Mutations in a minibinder against a YokE-like PH domain

The binder covered a surface made mostly of loops, with a few strand and helix residues, on a YokE-like PH domain-containing protein from Actinomycetes. Exposed phenylalanines, valines and prolines lay there among charged side chains. All structures and effects on binding were computed, and none was measured.

Target sequence: MTSTRASMSYATALNRNELFESPGLRRDIPALLHPEEEVLLVLPGVAGDFPDVMIATADRFLLASVAGPLKRSKIKKEVPAAQVTGARYRSGLFSRMRVATAAGGEITMVPNRKADAERFAHEFEHLIRTGSLPR

Starting binder, 94 residues: MSKKELRELIEKAREKLNKIVEKFKENGDYDNAMEEAEKVLKEVQGGGSILTYYISDFLQAKFVRELARYLGDDEEEDDEDEEEELEEIIEAFA

In silico complex, binder last:
């Protein structure tokens, strides 16, 4: 597979997380993105029967599902970046990662790791507020 | 690896994951439960086939959802028969 801006930035953002080896997570998800798209933040987790991933790019926020043998990877939820109004993770005994949208409602996912979710929420809130990631 | 050996690997992995869930119910240590589960899931991946990675992914998602349900997650997922889906993965093996 050729290296694209999307695939390279996705891999960089994904690798900041504690991960299992998952071909779908590494190989199939980048194919859902536009080749020139810049991925800024990634959080793996679960919102269905197979692993899911939250992706924030310069243009949009999306929740994608990793492929199973009977299903292709797909974008389950997608909103323009301008319509994302908040990202929060409460470090309690249980917490979903929650991304708030201007249309109302939240896009949610159980994160694989609390520390990764905490960082994702912190950095995404900074991105929402300022237009750039923390340094 | 034969289909029978794959079924035995999956059954052993499910038993180990269930024990991790029971331990989590006693101690509430989510990060430890995930660390223990990762070792079990890596054993499944040891088959090296793309299908054993799919099975590992399926088992991972089921494990995480089970922990979340115990913790009071009220966002229910629809309905697909998880056992039926696992069988279809196994039947695709070979």
């Amino acid at each position: 597979m050729t290296s694209t801006r999307a695939s390279m930035s996705y891999a960089t953002a994904l690798n900041r997380n504690e991960l299992f080896e998952s071909p779908g997570l590494r190989r199939d998800i980048p194919a859902l993105l536009h080749p020139e798209e810049e991925v800024l933040l990634v959080l793996p987790g679960v919102a269905g029967d197979f692993p899911d991933v939250m992706i924030a790019t310069a243009d949009r926020f999306l929740l994608a599902s990793v492929a199973g043998p009977l299903k292709r990877s797909k974008i389950k939820k997608e909103v323009p970046a301008a319509q994302v109004t908040g990202a929060r993770y409460r470090s309690g005994l249980f917490s979903r990662m929650r991304v708030a949208t201007a249309a109302g409602g939240e896009i949610t996912m159980v994160p694989n790791r609390k520390a990764d979710a905490e960082r994702f929420a912190h950095e995404f809130e900074h991105l929402i507020r300022t237009g750039s990631l923390p340094r | 690896m034969s289909k029978k050996e794959l079924r035995e690997l999956i059954e052993k992995a499910r038993e180990k994951l269930n024990k991790i869930v029971e331990k989590f119910k006693e101690n509430g240590d989510y990060d430890n439960a995930m660390e223990e589960a990762e070792k079990v899931l890596k054993e499944v991946q040891g088959g090296g086939s793309i299908l054993t990675y799919y099975i590992s992914d399926f088992l991972q998602a089921k494990f995480v959802r089970e922990l979340a349900r115990y913790l009071g997650d009220d966002e229910e997922e629809d309905d697909e028969d998880e056992e039926e889906e696992l069988e279809e993965i196994i039947e695709a093996f070979a």

The binder met the target through helices 2, 3 and 4 and the loop between the last two. A script chose the mutations, and each design was made from and compared with the parent, the best design up to that point. Mutations always refer to binder positions.

Phe58Thr + Ala61His + Glu82Leu had much lower predicted affinity than the starting design. In helix 3, Phe58 had rested on target Phe50, and Ala61 on target Val46 and Phe50, while Glu82 in helix 4 lay near target Asp49. The mutant could not be placed reliably, so lost aromatic packing and crowding by histidine are only possible explanations.

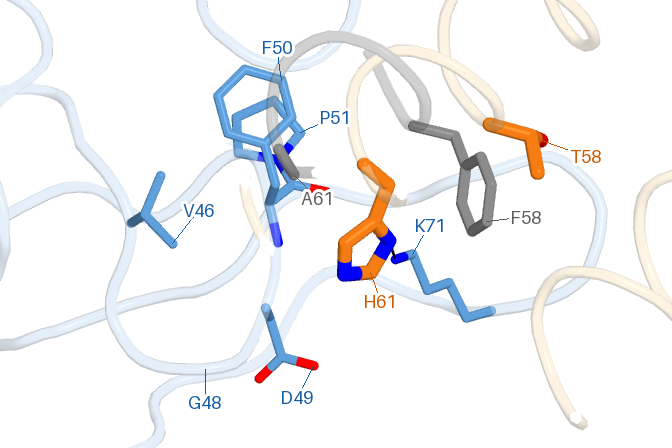
Ala61His and Phe58Thr, with old side chains gray, new ones orange, and target residues including Val46 and Phe50 blue. The close-ups each come from a single predicted structure, whose polar contacts are dashed; the discussion ignores those that don't recur across predictions.

Gln45Leu + Ala68Lys + Glu88Tyr scored far below the parent. Gln45 in helix 2 had hydrogen-bonded to the backbone of target Glu21, Ala68 in helix 3 had touched target Phe94 and Val110, and Glu88 in helix 4 had met target Leu70. No dependable complex emerged. A leucine side chain cannot form that hydrogen bond, and lysine may have suited the nonpolar patch poorly.

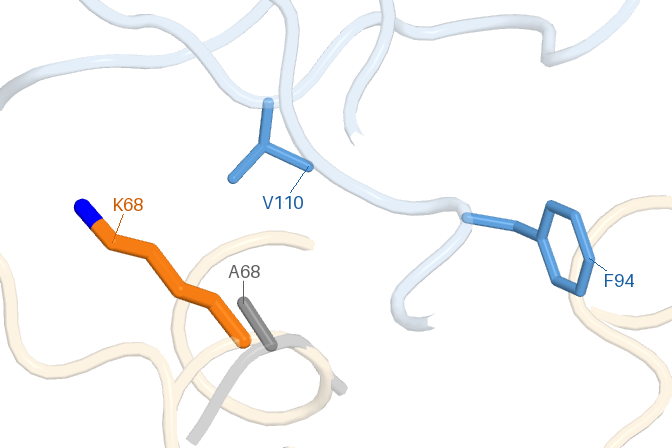
Ala68Lys beside target Phe94 and Val110.

Tyr30Trp + Gln60Lys increased predicted affinity and became the parent. Tyr30 in helix 2 had hydrogen-bonded to the backbone of target Pro111. Tryptophan bonded to the backbone of target Asn112 instead and lay against Val110 and Lys114, plausibly because indole combines a hydrogen-bond donor with a broad nonpolar face. Position 60 in helix 3 loosened its contact with target Phe20, while binder Lys42 gained one. Neither mutation was tested alone.

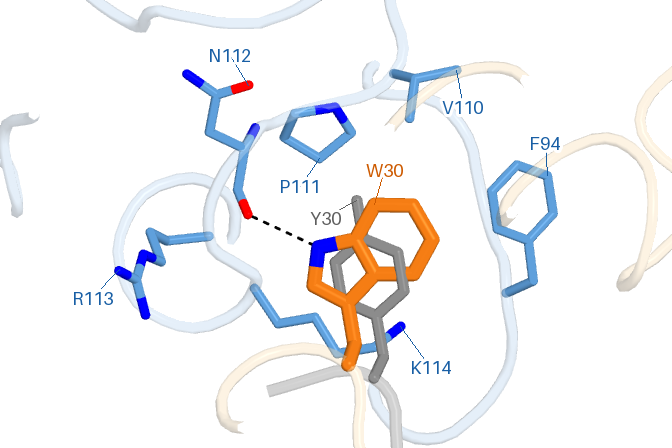
Tyr30Trp with target Val110, Pro111, Asn112 and Lys114.

Leu41Tyr + Tyr53Leu was much less likely to bind, by the model. Leu41 in helix 2 had packed against target Phe20, but tyrosine found no stable partner, and binder Lys42 and Gln45 also left that ring. Leu53 in helix 3 kept target Pro23 and lost Glu21. Uncovering target Phe20 probably outweighed new hydrogen bonds from binder Asp73.

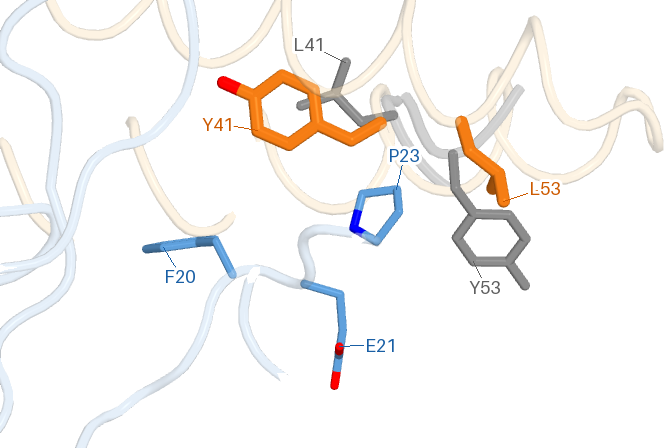
Tyr53Leu and Leu41Tyr near target Phe20, Glu21 and Pro23.

Tyr54Phe + Leu71Glu + Asp74Glu scored above the parent, and all three mutations were carried forward. Phe54 in helix 3 gave up a hydrogen bond to target Asp28 but stayed on Gly68 and Pro69. At the end of that helix, position 71 exchanged packing on target Phe94 for a salt bridge with target Lys114, a possible source of the gain. Loop position 74 had no lasting contact before or after.

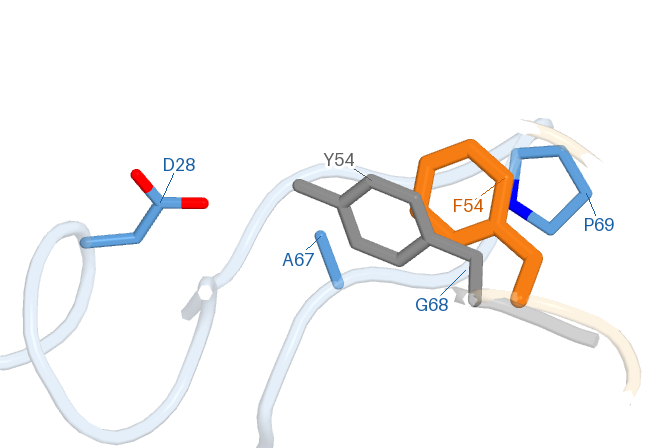
Tyr54Phe with target Asp28, Gly68 and Pro69.

With Trp30His + Val64Leu, predicted affinity decreased sharply. His30 touched target Phe94 in place of Val110, Asn112 and Lys114. Leu64 in helix 3 kept target Val46 but traded Val110 for Phe94 and Asn112. The salt bridges from binder Asp31 to target Arg113 and from binder Glu71 to target Lys114 also disappeared, suggesting that this side of the interface had shifted.

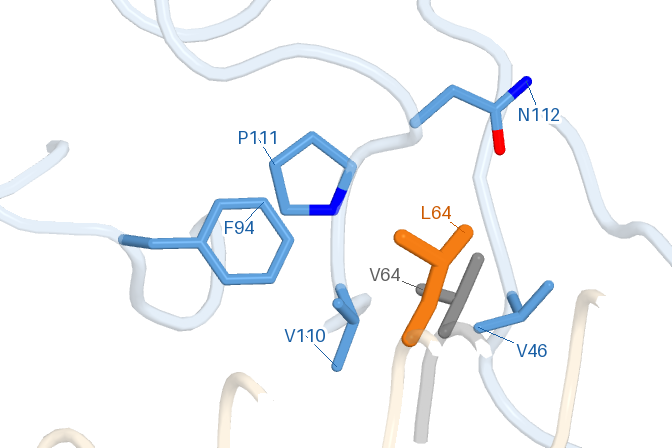
Val64Leu among target Val46, Phe94, Val110 and Asn112.

Asp31Leu + Asp57Gln + Lys60Glu was expected to hurt binding greatly. Leu31 in helix 2 still touched target Arg113 but could not pair with its charge. Gln57 in helix 3 retained the hydrogen bond to target Ser22 and the packing on Phe50 and Pro51, while Glu60 left target Phe20 to bond with Asn112. The lost salt bridge and ring contact may both have mattered.

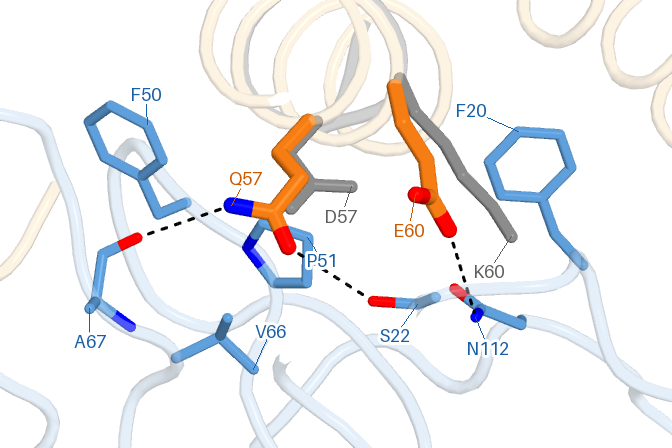
Asp57Gln and Lys60Glu with target Phe20, Ser22, Phe50 and Asn112.

Glu82Met + Glu85Ser left predicted affinity essentially unchanged, and the parent was kept. Both helix 4 glutamates had been close to the like charge of target Asp49, but Glu85 also touched target Phe50 and paired with target Lys71. Met82 only grazed target Asp49, and Ser85 made no steady contact. Relief of repulsion may have been offset by the lost interactions.

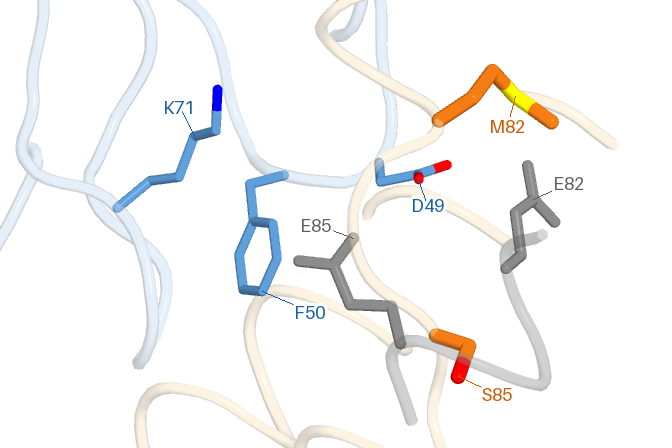
Glu85Ser and Glu82Met near target Asp49, Phe50 and Lys71.

Asp57Glu + Glu71Tyr + Glu77Asp scored far below the parent. Glu57 kept its partners, Tyr71 replaced the salt bridge to target Lys114 with packing and a bond to the target Gly92 backbone, and loop residue 77 moved away from target Asp49. In helix 2, binder Glu38 lost target Arg113, and binder Gln45 lost target Phe20 and Glu21. The longer side chain at 57 may have displaced that helix.

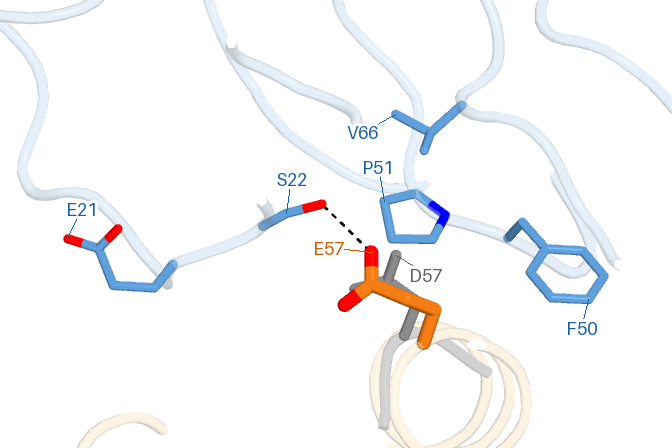
Asp57Glu beside target Ser22, Phe50 and Pro51.

Predicted affinity was much lower for Met34Glu + Glu82Asp. Met34 in helix 2 had only brushed target Asn112 and Arg113. Glutamate packed against both and formed a salt bridge with the arginine, while binder Asp31 lost its own bridge to it. Asp82 remained near target Asp49. This exchange of partners did not explain so large a drop.

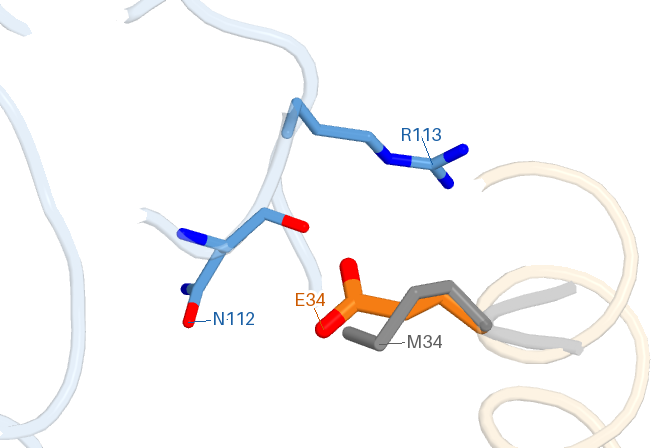
Met34Glu with target Asn112 and Arg113.

Lys42Phe + Phe54Asn + Asp73Ser was less likely to bind, by the model. Phe42 in helix 2 made fuller contact with target Phe20, but Asn54 kept only Pro69 of the target's Gly68 and Pro69 pair. In the loop, Ser73 lost the aspartate's hydrogen bond to target Ser95 and its salt bridge with Arg96. The added packing apparently did not repay these losses.

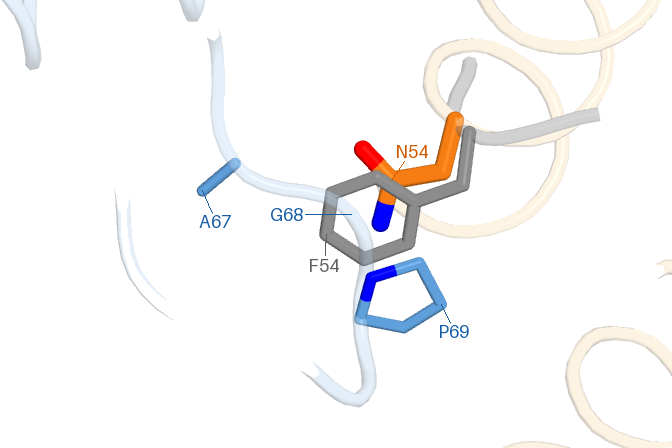
Phe54Asn beside target Ala67, Gly68 and Pro69.

Trp30Asp + Ser56Phe decreased predicted affinity greatly. Trp30 had spanned target Val110, Asn112 and Lys114, whereas Ser56 in helix 3 had scarcely reached target Phe20. The mutant's position on the target was uncertain. A small acid probably could not replace the indole's packing, although the added bulk at 56 may also have interfered.

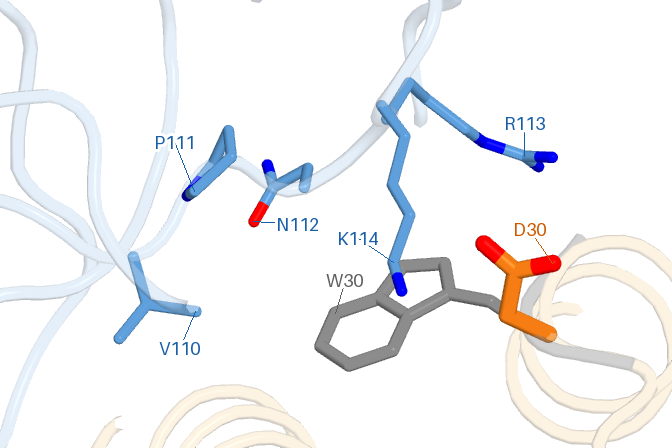
Trp30Asp laid onto the parent's pose, with target Val110, Asn112 and Lys114.

Trp30Gln + Leu41Asp scored far below the parent. Gln30 touched target Phe94 and Lys114 but lost Val110 and the backbone bond to Asn112. Asp41 hardly reached target Phe20, and binder Gln45 came off that ring too. Both mutations put polar groups where nonpolar surfaces had met, which new contacts elsewhere seemingly could not offset.

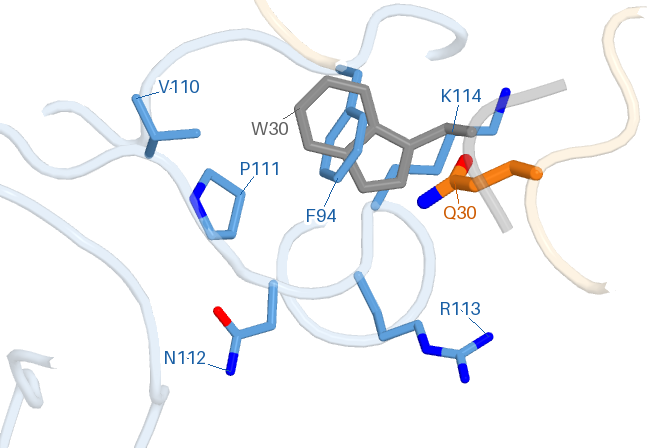
Trp30Gln with target Phe94, Val110, Asn112 and Lys114.

Glu38Tyr + Arg65Tyr was expected to hurt binding. Tyr38 stayed on target Phe20 but lost the salt bridge to Arg113, which binder Glu35 picked up. Arg65 in helix 3 had packed on target Val46 and bonded to the Gly48 backbone; tyrosine kept both and added target Ala47 and Val110. The cost may have lain in packing lost by binder Gln45 and Glu85 on target Phe20 and Phe50.

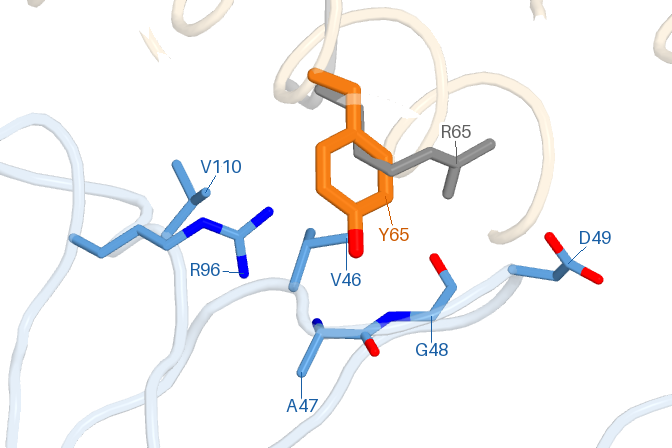
Arg65Tyr among target Val46, Ala47, Gly48 and Val110.

For Glu38Arg + Leu41Ala + Glu75Asp, predicted affinity was far lower. Arg38 touched target Glu21 instead of Phe20 and Arg113, and binder Ala41 and Gln45 were also off target Phe20. In the loop, Asp75 kept the salt bridge to target Arg96 and added one to Arg98, so the helix 2 mutations were the likelier cause.

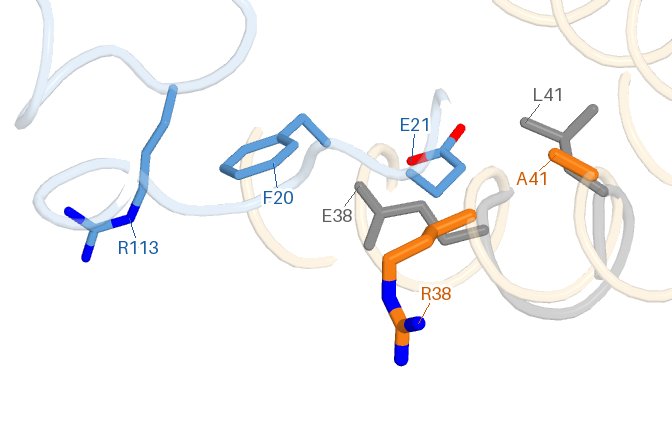
Glu38Arg and Leu41Ala near target Phe20, Glu21 and Arg113.

Arg65Phe + Glu82Leu was much less likely to bind, by the model. Phe65 spread over target Val46, Ala47, Gly48 and Val110 but lost the backbone hydrogen bond, and Leu82 placed a nonpolar group against charged target Asp49. Either could have left a polar target group screened from water without a partner.

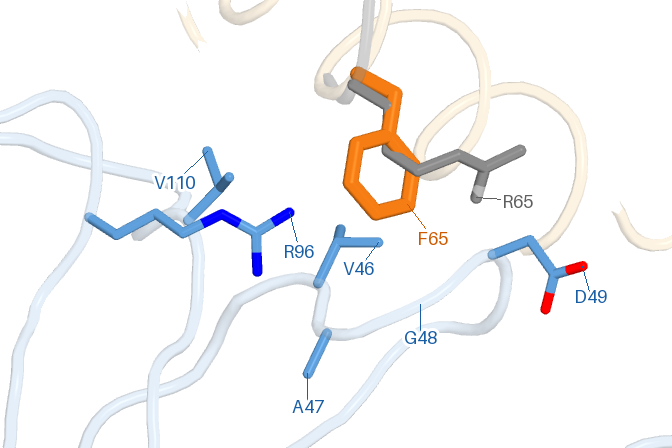
Arg65Phe with target Val46, Ala47, Gly48 and Val110.

Trp30Gln + Gln45His + Arg65Tyr brought a large decrease in predicted affinity. Each original residue had combined packing with a hydrogen bond to the target backbone, at Asn112, Glu21 and Gly48 respectively. No trustworthy arrangement was predicted for the mutant, so its contacts could not show which change mattered most.

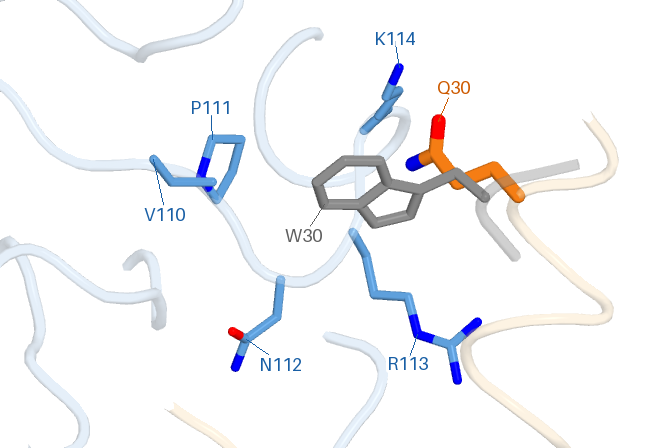
Trp30Gln laid onto the parent's pose, beside target Val110, Asn112 and Lys114.

Arg65His + Asp73Asn scored below the parent. His65 preserved the contact with target Val46 and the bond to Gly48, whereas neutral Asn73 let go of target Ser95 and Arg96. As with serine, this suggested that position 73 needed its charge, though helix 4 also lost packing on target Phe50 and Leu70.

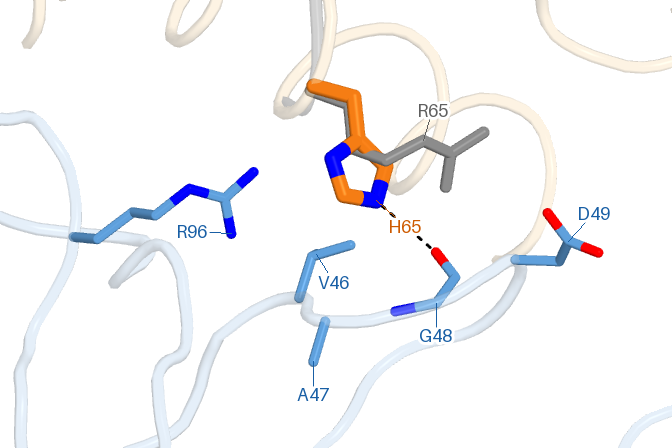
Arg65His near target Val46, Ala47 and Gly48.

Glu38His + Ala61Pro was expected to hurt binding severely. Glu38 had engaged target Phe20 and Arg113, and Ala61 had fitted against target Val46 and Phe50. The model found no convincing placement. Proline lacks a backbone amide hydrogen and may have distorted helix 3, while histidine could not supply the negative charge at 38.

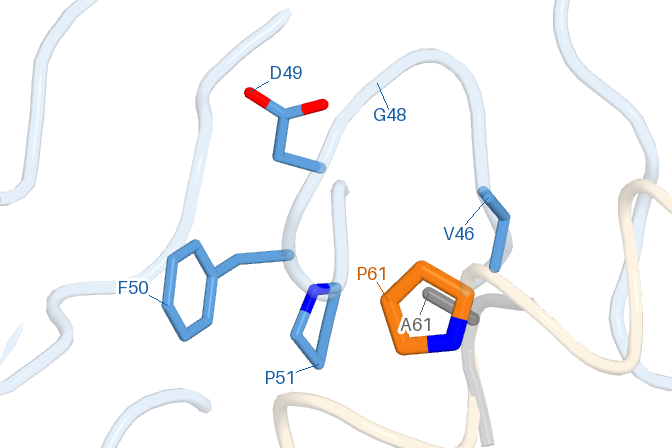
Ala61Pro beside target Val46, Phe50 and Pro51.

The best design overall was Tyr30Trp + Tyr54Phe + Gln60Lys + Leu71Glu + Asp74Glu. Its predicted affinity was much higher than that of the starting binder, and its interface was modelled with confidence.

Final binder: MSKKELRELIEKAREKLNKIVEKFKENGDWDNAMEEAEKVLKEVQGGGSILTYFISDFLKAKFVRELARYEGDEEEEDDEDEEEELEEIIEAFA

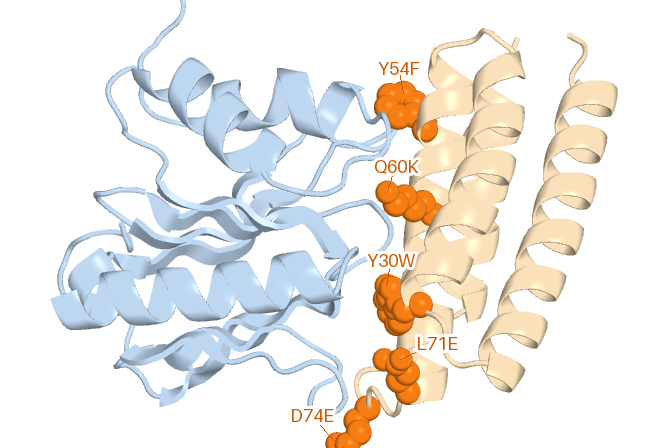
The final complex, with the target pale blue, the binder pale orange and side chains that differ from the start as orange spheres.

Because mutations always came in groups, preferences at single positions are inferences. In helix 2, the predictions favored tryptophan at 30 against target Val110, Asn112 and Lys114, with binder Leu41 and Gln45 covering target Phe20. In helix 3, they favored aromatic rings at 53, 54 and 58 on target Pro23, Pro69 and Phe50, aspartate at 57 for target Ser22, small nonpolar residues at 61, 64 and 68, and arginine at 65 for the target Gly48 backbone. Around this core they favored acids facing basic residues: binder 31 and 38 for target Arg113, binder 71 for target Lys114, and binder 73 and 75 for target Arg96.

The predictions disfavored designs that shrank residue 30, uncovered target Phe20, lengthened residue 57, enlarged the small helix 3 residues, put a ring at 65 or neutralized 73. Removing acids near target Asp49 brought no predicted gain, and extra contacts were often a poor exchange for existing hydrogen bonds and salt bridges.